Designing a minibinder against B9 domain-containing protein 1

The target is B9 domain-containing protein 1, possibly just one domain of it: MATSNPSVFLLTVNGQIEGANFPEYDNLYCKYCFVYGHDWAPTSGLEEGITQITCKGSQSSHRLIWNFPLETTFKSTNPSGWPQLVVSVYGPDVFGNDVVRGYGATHIPFNPGQSVHPP

The starting binder has 66 residues: NLIIVLEEAYNPRFLKSPPITVRLPIPIEVIIEPENEEDAERLAERIEAEMRRAQEENEELQRRLQ

A model of the two together, with the target as the first chain:
């Protein structure tokens, strides 16, 4: 019988993919996923997804807006391998095929003023 | 707010400024389910250390893209 089970903690991510600036492209959508270490597991929400296609408000605008909600909770016993949000942006080329137009990743940040609390 | 700076590795054209900004403006929460109080305190310290390291990596990436 194991008597030293490790403590578990939950990381709750509530947010949205707001938008991006793409001077040369329109009609884009995002695919996203979370990447995390092997001691992490999602407990609720989606760990990957795809946004709607969006377009610019005018021909002089560089701004694309999705306002796509992200609501995901992870559990872990080990903070190593902290989750990253990976986003890839897709849109049509001249032949109408979807191709990658951008890619990025960032670790899920700790905001100033937040604290870690036991339940 | 979270800003993801996308790299131009998938852009066929070289750009001098960051080509893409994706914003995630909502804060996160961390909640521990402890086995015991002493273990929870050690875990909380490790979590805060890892979050600082992750924030430093995010900031370093943004500096490299300038």

The site comprises target strands spanning roughly V8 to N21, Q84 to V89 and V100 to H107, plus nearby loops carrying F22, P79, W82, P109 and F110. None of these binders has been made or assayed; all structures and binding effects are predictions.

The first variant combines I4L, in the binder's first strand, with P34F and E35Q in a loop. The starting design cannot be placed reliably, so the old residues have no assignable partners. Should these substitutions be adopted, the target is predicted to be held more tightly, and all three are kept. L4 lies against target V87, A105 and T106, F34 against F9 and V116, and Q35 against V8 and P119. Better nonpolar packing may explain the gain, but the credit cannot be divided.

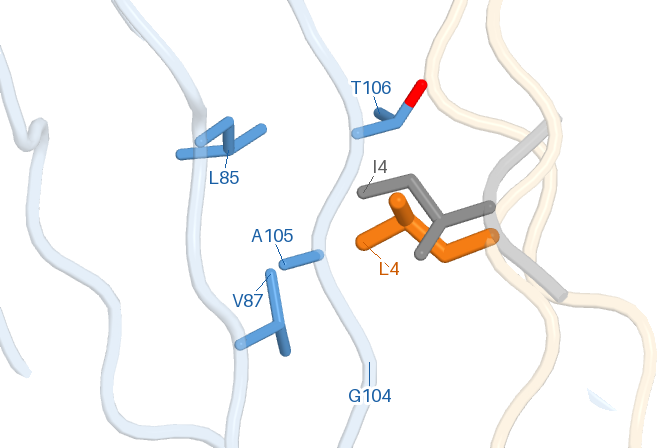
I4L near target V87, A105 and T106, with the old side chain gray, the new one orange and target residues blue. Throughout, dashed lines are the polar contacts of just the one model drawn; some don't hold up in repeat predictions, and the text doesn't count them.

Next come L2F and L24K, one in each binder strand. L2 rests on target T106, and L24 on I17, G19, W66 and V87. Following these substitutions, the binder is predicted to bind far more weakly, so they are dropped. No dependable binding mode remains. Burying a charged lysine among nonpolar groups is a plausible cause, though F2 may contribute.

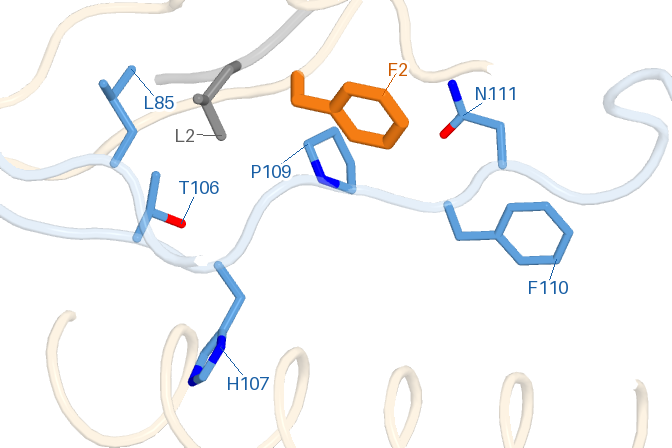
L2F laid onto the earlier pose, near target T106, H107 and P109.

E8N changes a loop glutamate that hydrogen-bonds to target Y25 near the like-charged target E24, while M51Q changes a helix residue touching target W82, P109 and F110. The change seems to do little to predicted binding and is not kept. N8 only grazes the target, and Q51 retains just P109. Relieved repulsion might offset the lost contacts.

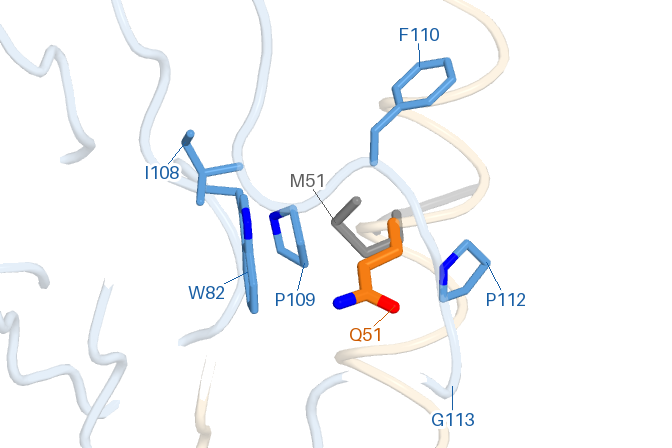
M51Q beside target W82, P109 and F110.

A9P and F34A alter two binder loops, where A9 contacts target V100 and Y103, and F34 contacts target F9 and V116. This form is predicted to grip less tightly and is set aside. Its position on the target becomes uncertain. Proline may constrain its loop unfavorably, and alanine gives up aromatic surface; either could matter.

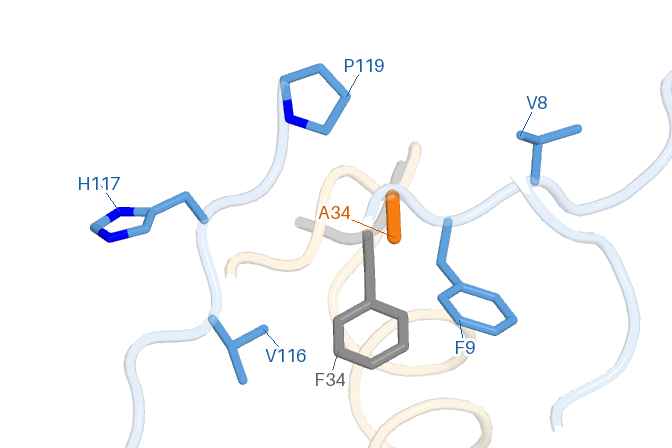
F34A laid onto the earlier pose, near target F9 and V116.

I28L changes a second-strand residue lying on target V13, and E57S a helix residue hydrogen-bonded to target H107. If both are engineered in, the target is expected to find the binder an essentially unchanged partner, and neither is retained. L28 reaches target V13 and P109, while the short S57 hardly meets H107. New packing by binder V30 on target I108 and F110 may balance the hydrogen bonds lost here and elsewhere.

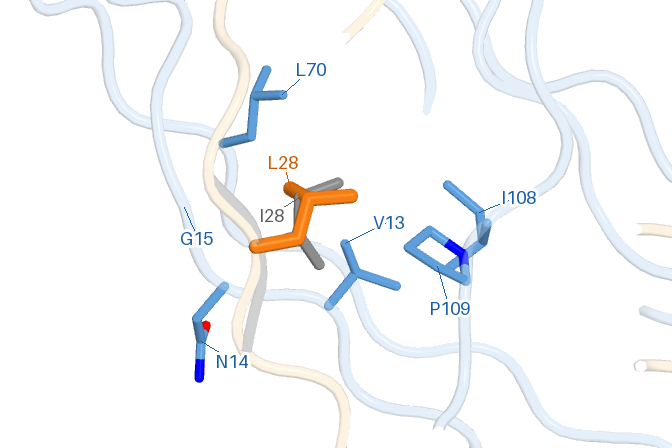
I28L beside target V13, I108 and P109.

Another variant pairs E7D with I26R. Loop residue E7 makes backbone and side-chain hydrogen bonds to target Y103, and strand residue I26 sits against target I17 and L85. Should the pair be adopted, the predicted hold is far weaker, so it is discarded. The binder no longer settles convincingly. Arginine probably suits that nonpolar patch poorly, and aspartate may be too short to replace glutamate.

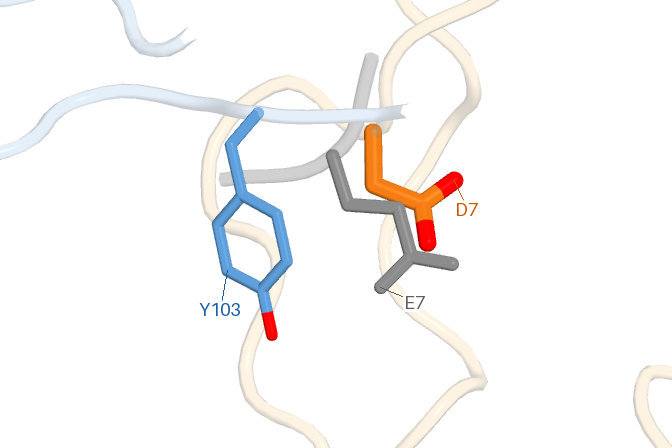
E7D beside target Y103.

P25I and I28T both fall in the second strand, where P25 pairs with the backbone of target E18 and I28 touches target V13. Following them, predicted binding is far stronger, and this becomes the best design so far. The pose shifts: I25 pairs with target Q16 and lies against Q16 and E18, while T28 contacts target L11 and V13 and hydrogen-bonds to the P109 backbone. Isoleucine supplies the backbone NH that proline lacks, and threonine adds a hydroxyl while keeping a strand-friendly branched shape. Together they probably favor a new register, meaning a new alignment of the paired strands.

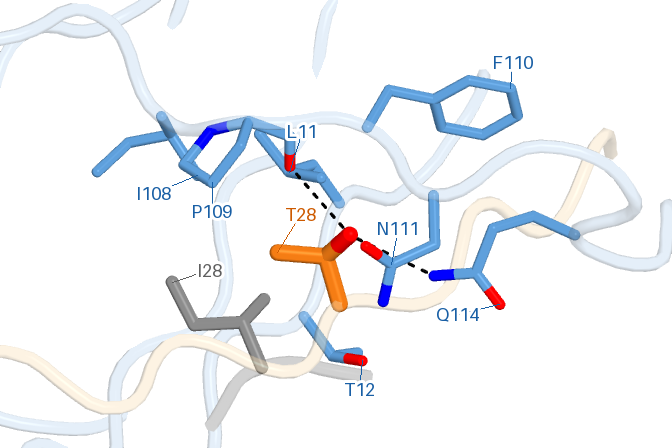
I28T, with the old binder laid onto the new pose, near target L11 and P109.

On this background, L2F is combined with L43F. L2 only brushes target T106, while L43, in the helix, rests on target S7 and F9. The change seems to hurt predicted binding badly and is rejected. F2 gains packing on T106, but F43 loses F9, and binder A54 loses target W82. The larger ring at 43 may unseat the helix, although its effect is not isolated.

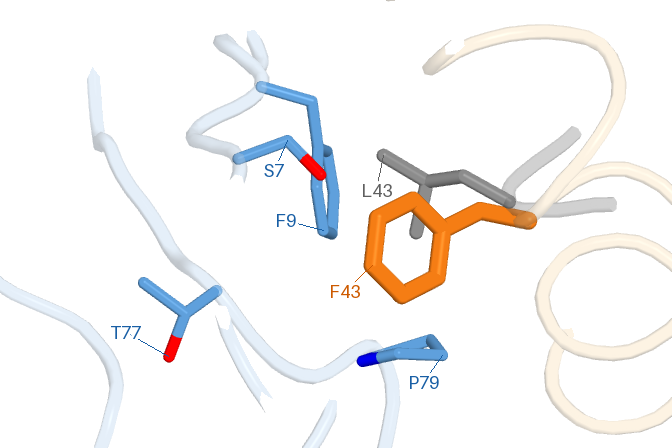
L43F near target S7, F9 and P79.

L2T alters the same lightly engaged leucine, alongside L6M at a loop position touching target F22, G102 and Y103. This form is modelled to grip less tightly and is not kept. T2 skims target P109, and M6 adds target V87 and G104, while binder E50 loses target S80. The contacts do not clearly explain the decline.

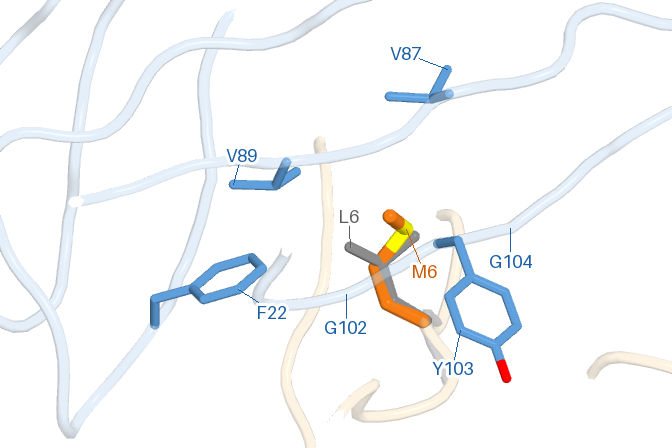
L6M among target F22, V87 and Y103.

R13N and P18A are loop substitutions; R13 has no consistent partner, and P18 leans on target P23. With both engineered in, the target should find the binder about as tight a partner in the prediction, and the best design so far stands. N13 and binder N11 hydrogen-bond to target E24, while A18 scarcely reaches P23. Such bonds compete with water, which may limit their value.

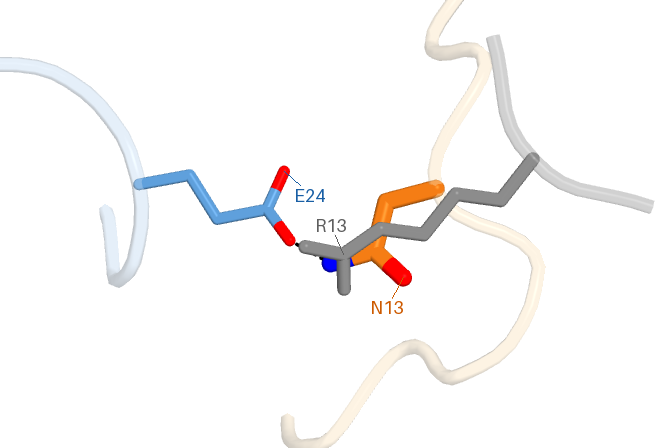
R13N beside target E24.

V30F enlarges a strand residue touching target F110, and R46E reverses the charge of a helix residue that hydrogen-bonds to target N78 and rests on P79. Should they be adopted, the target is predicted to be held more weakly, so both are dropped. F30 spreads across target F9, L11, W82 and F110, but E46 loses the N78 bond and binder I32 loses F9. Crowding by the ring, the missing bond, or both may outweigh the added surface.

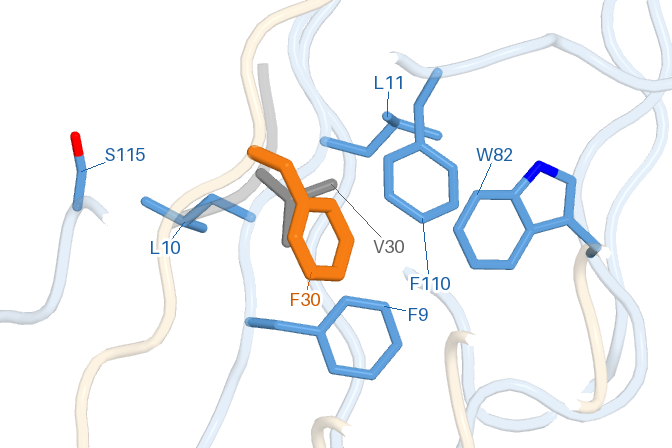
V30F among target F9, L11, W82 and F110.

A9K comes with M51I. A9 touches target V100, R101 and Y103 and pairs with the R101 backbone; M51 touches target W82 and F110. Following these substitutions, computed binding is about as strong as before, and they are not carried forward. K9 preserves the backbone bond and I51 keeps both aromatic partners, suggesting some side-chain freedom at these positions.

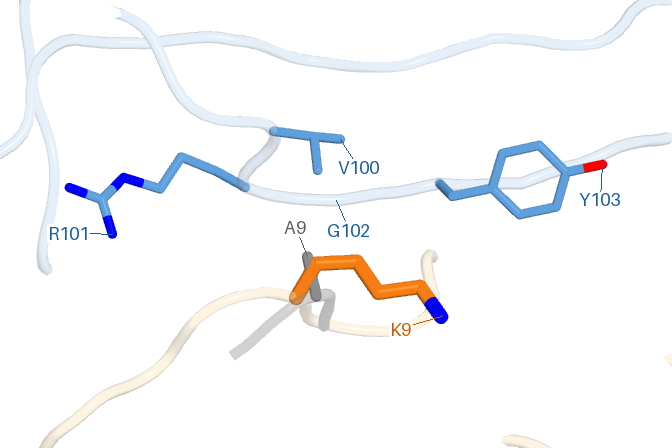
A9K beside target V100, R101 and Y103.

T28L and E33D affect the second strand, where T28 contacts target L11, V13 and the P109 backbone, and E33 pairs with target V8. The change seems to hurt greatly in the prediction and is discarded. L28 keeps only V13, and D33 pairs with target L10, two residues along. Losing the hydroxyl may let the strand slip, though aspartate is also a poor strand former.

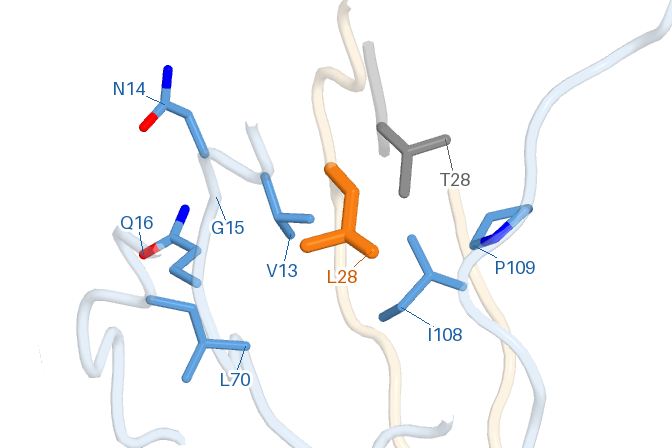
T28L, with the old binder laid onto the new pose, near target V13 and P109.

I20E, R23K and E29Q are tried together. Loop residue I20 lies on target F22. In the strand, R23 forms a salt bridge with target E18 and hydrogen bonds to N21 and the A20 and L64 backbones, while E29 pairs with target T12. This form is predicted to grip far less tightly and is rejected. The pose moves, E20 has no lasting contact, K23 is nearly disengaged, and Q29 pairs with target N14. Lysine probably cannot reproduce arginine's spread of hydrogen bonds, and glutamate is a poor match for phenylalanine.

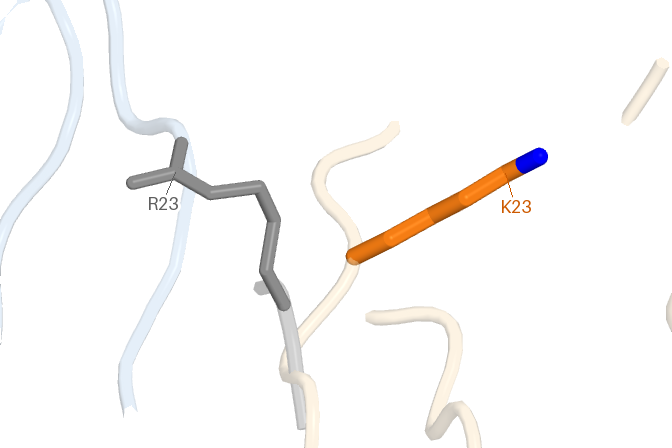
R23K, with the old binder laid onto the new pose and no target residue close enough to draw.

I20L, V30H and I32L replace residues touching target F22, F110, and F9 with V116, respectively. If they are engineered in, the target is expected to find a looser partner, so they are left out. L20 retains F22, H30 adds target F9, L11 and V116, and L32 keeps only F9. A larger, polar histidine may fit this greasy patch poorly, though the leucines could share responsibility.

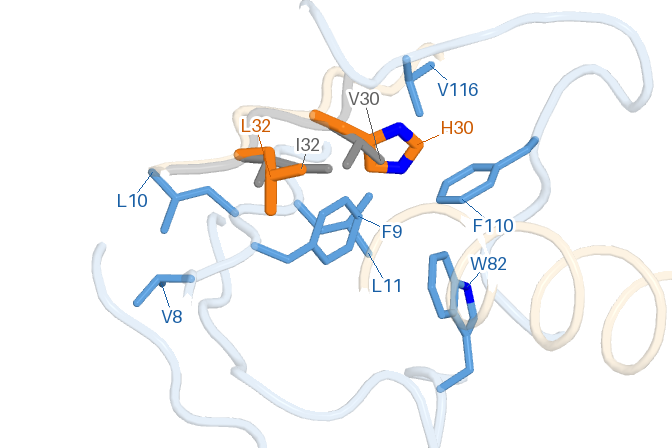
V30H and I32L near target F9, L11, F110 and V116.

V30A shrinks the residue on target F110, while E33K changes the one paired with target V8. Should these be adopted, the modelled hold is much weaker, and neither is kept. A30 still meets F110, but K33 pairs with target L10, and binder P27 loses its backbone bond to target N14. The strand appears to slip, and either substitution could be responsible.

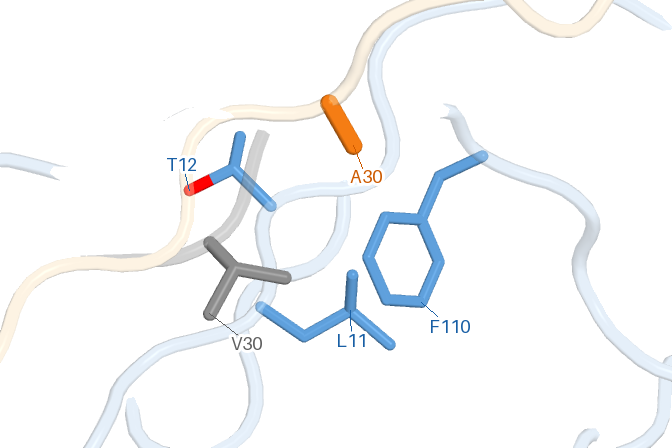
V30A, with the old binder laid onto the new pose, near target L11, T12 and F110.

P27A replaces a strand proline that pairs with target N14 and touches N14 and G15, and L61R replaces a helix residue with no regular partner. Following them, the binder is predicted to bind more strongly, and both are carried forward. A27 keeps the backbone pairing without the packing, and R61 hydrogen-bonds to target Q84. A more regular strand, arginine's long polar reach, or both could account for the gain.

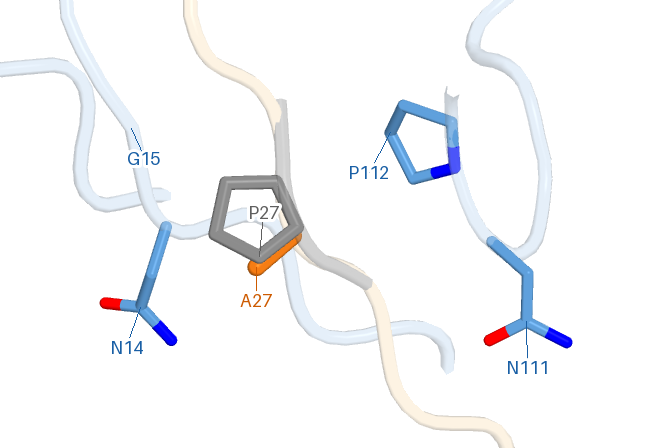
P27A beside target N14 and G15.

I25P and T28I restore two starting residues. I25 pairs with target Q16, and T28 touches target L11 and bonds to the P109 backbone. The change seems to hurt predicted binding severely and is dropped. The pose shifts, P25 returns to target E18, and I28 lies on target V13 and I108 without the hydrogen bond. This supports the idea that the pair sets the register, without separating their roles.

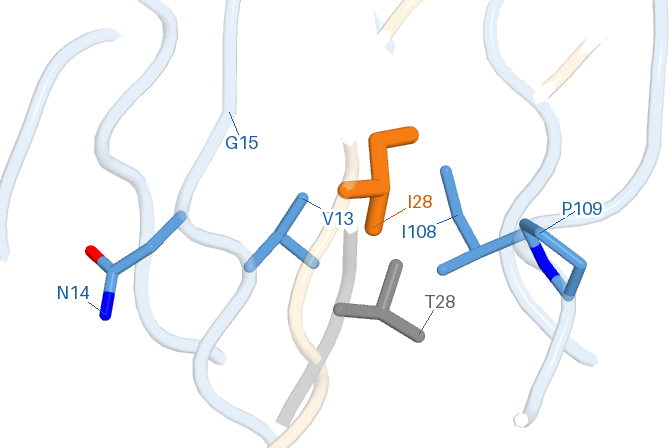
T28I, with the old binder laid onto the new pose, near target V13, I108 and P109.

The best design overall carries I4L, P25I, P27A, I28T, P34F, E35Q and L61R. It has a confidently modelled interface and is predicted to bind far better than the start.

Its sequence is: NLILVLEEAYNPRFLKSPPITVRLIIATEVIIEFQNEEDAERLAERIEAEMRRAQEENEERQRRLQ

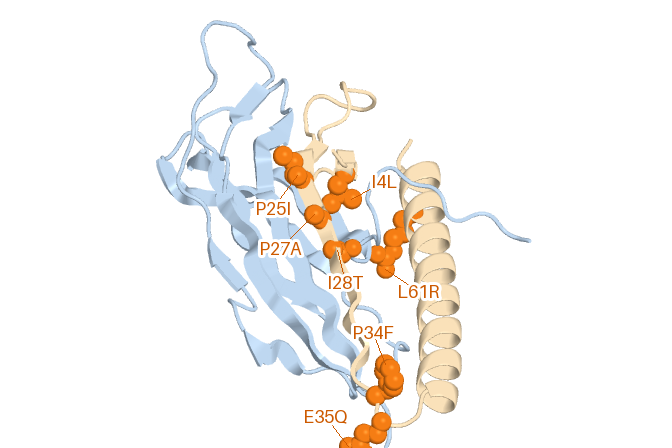
The whole final complex, with the target pale blue, the binder pale orange and side chains that differ from the start as orange spheres.

For this target, the predictions favor a binder strand, positions 21 to 33, paired along the target backbone from N21 to V8. They prefer isoleucine at 25 together with threonine at 28, and accept alanine in place of proline at 27. Arginine at 23 supplies a polar network, while aliphatic residues at 24, 26, 30 and 32 cover nonpolar surface, with valine apparently a good size at 30.

Around that strand, the favored design uses leucines at 4 and 6, glutamate at 7 and the backbone at 9 to engage target V100 to T106, and a nonpolar residue at 20 to meet target F22. Its helix places L43, I47, M51 and A54 over the patch formed by target F9, P79, W82 and F110, with R46, E57, N58 and R61 providing hydrogen bonds.

Since every variant changes several residues, the cautions are inferences. The predictions argue against charges at binder positions 20, 24 and 26, proline at 9 or 25, and bulky rings at 2, 30 or 43. Above all, they favor preserving the strand register over simply adding contacts.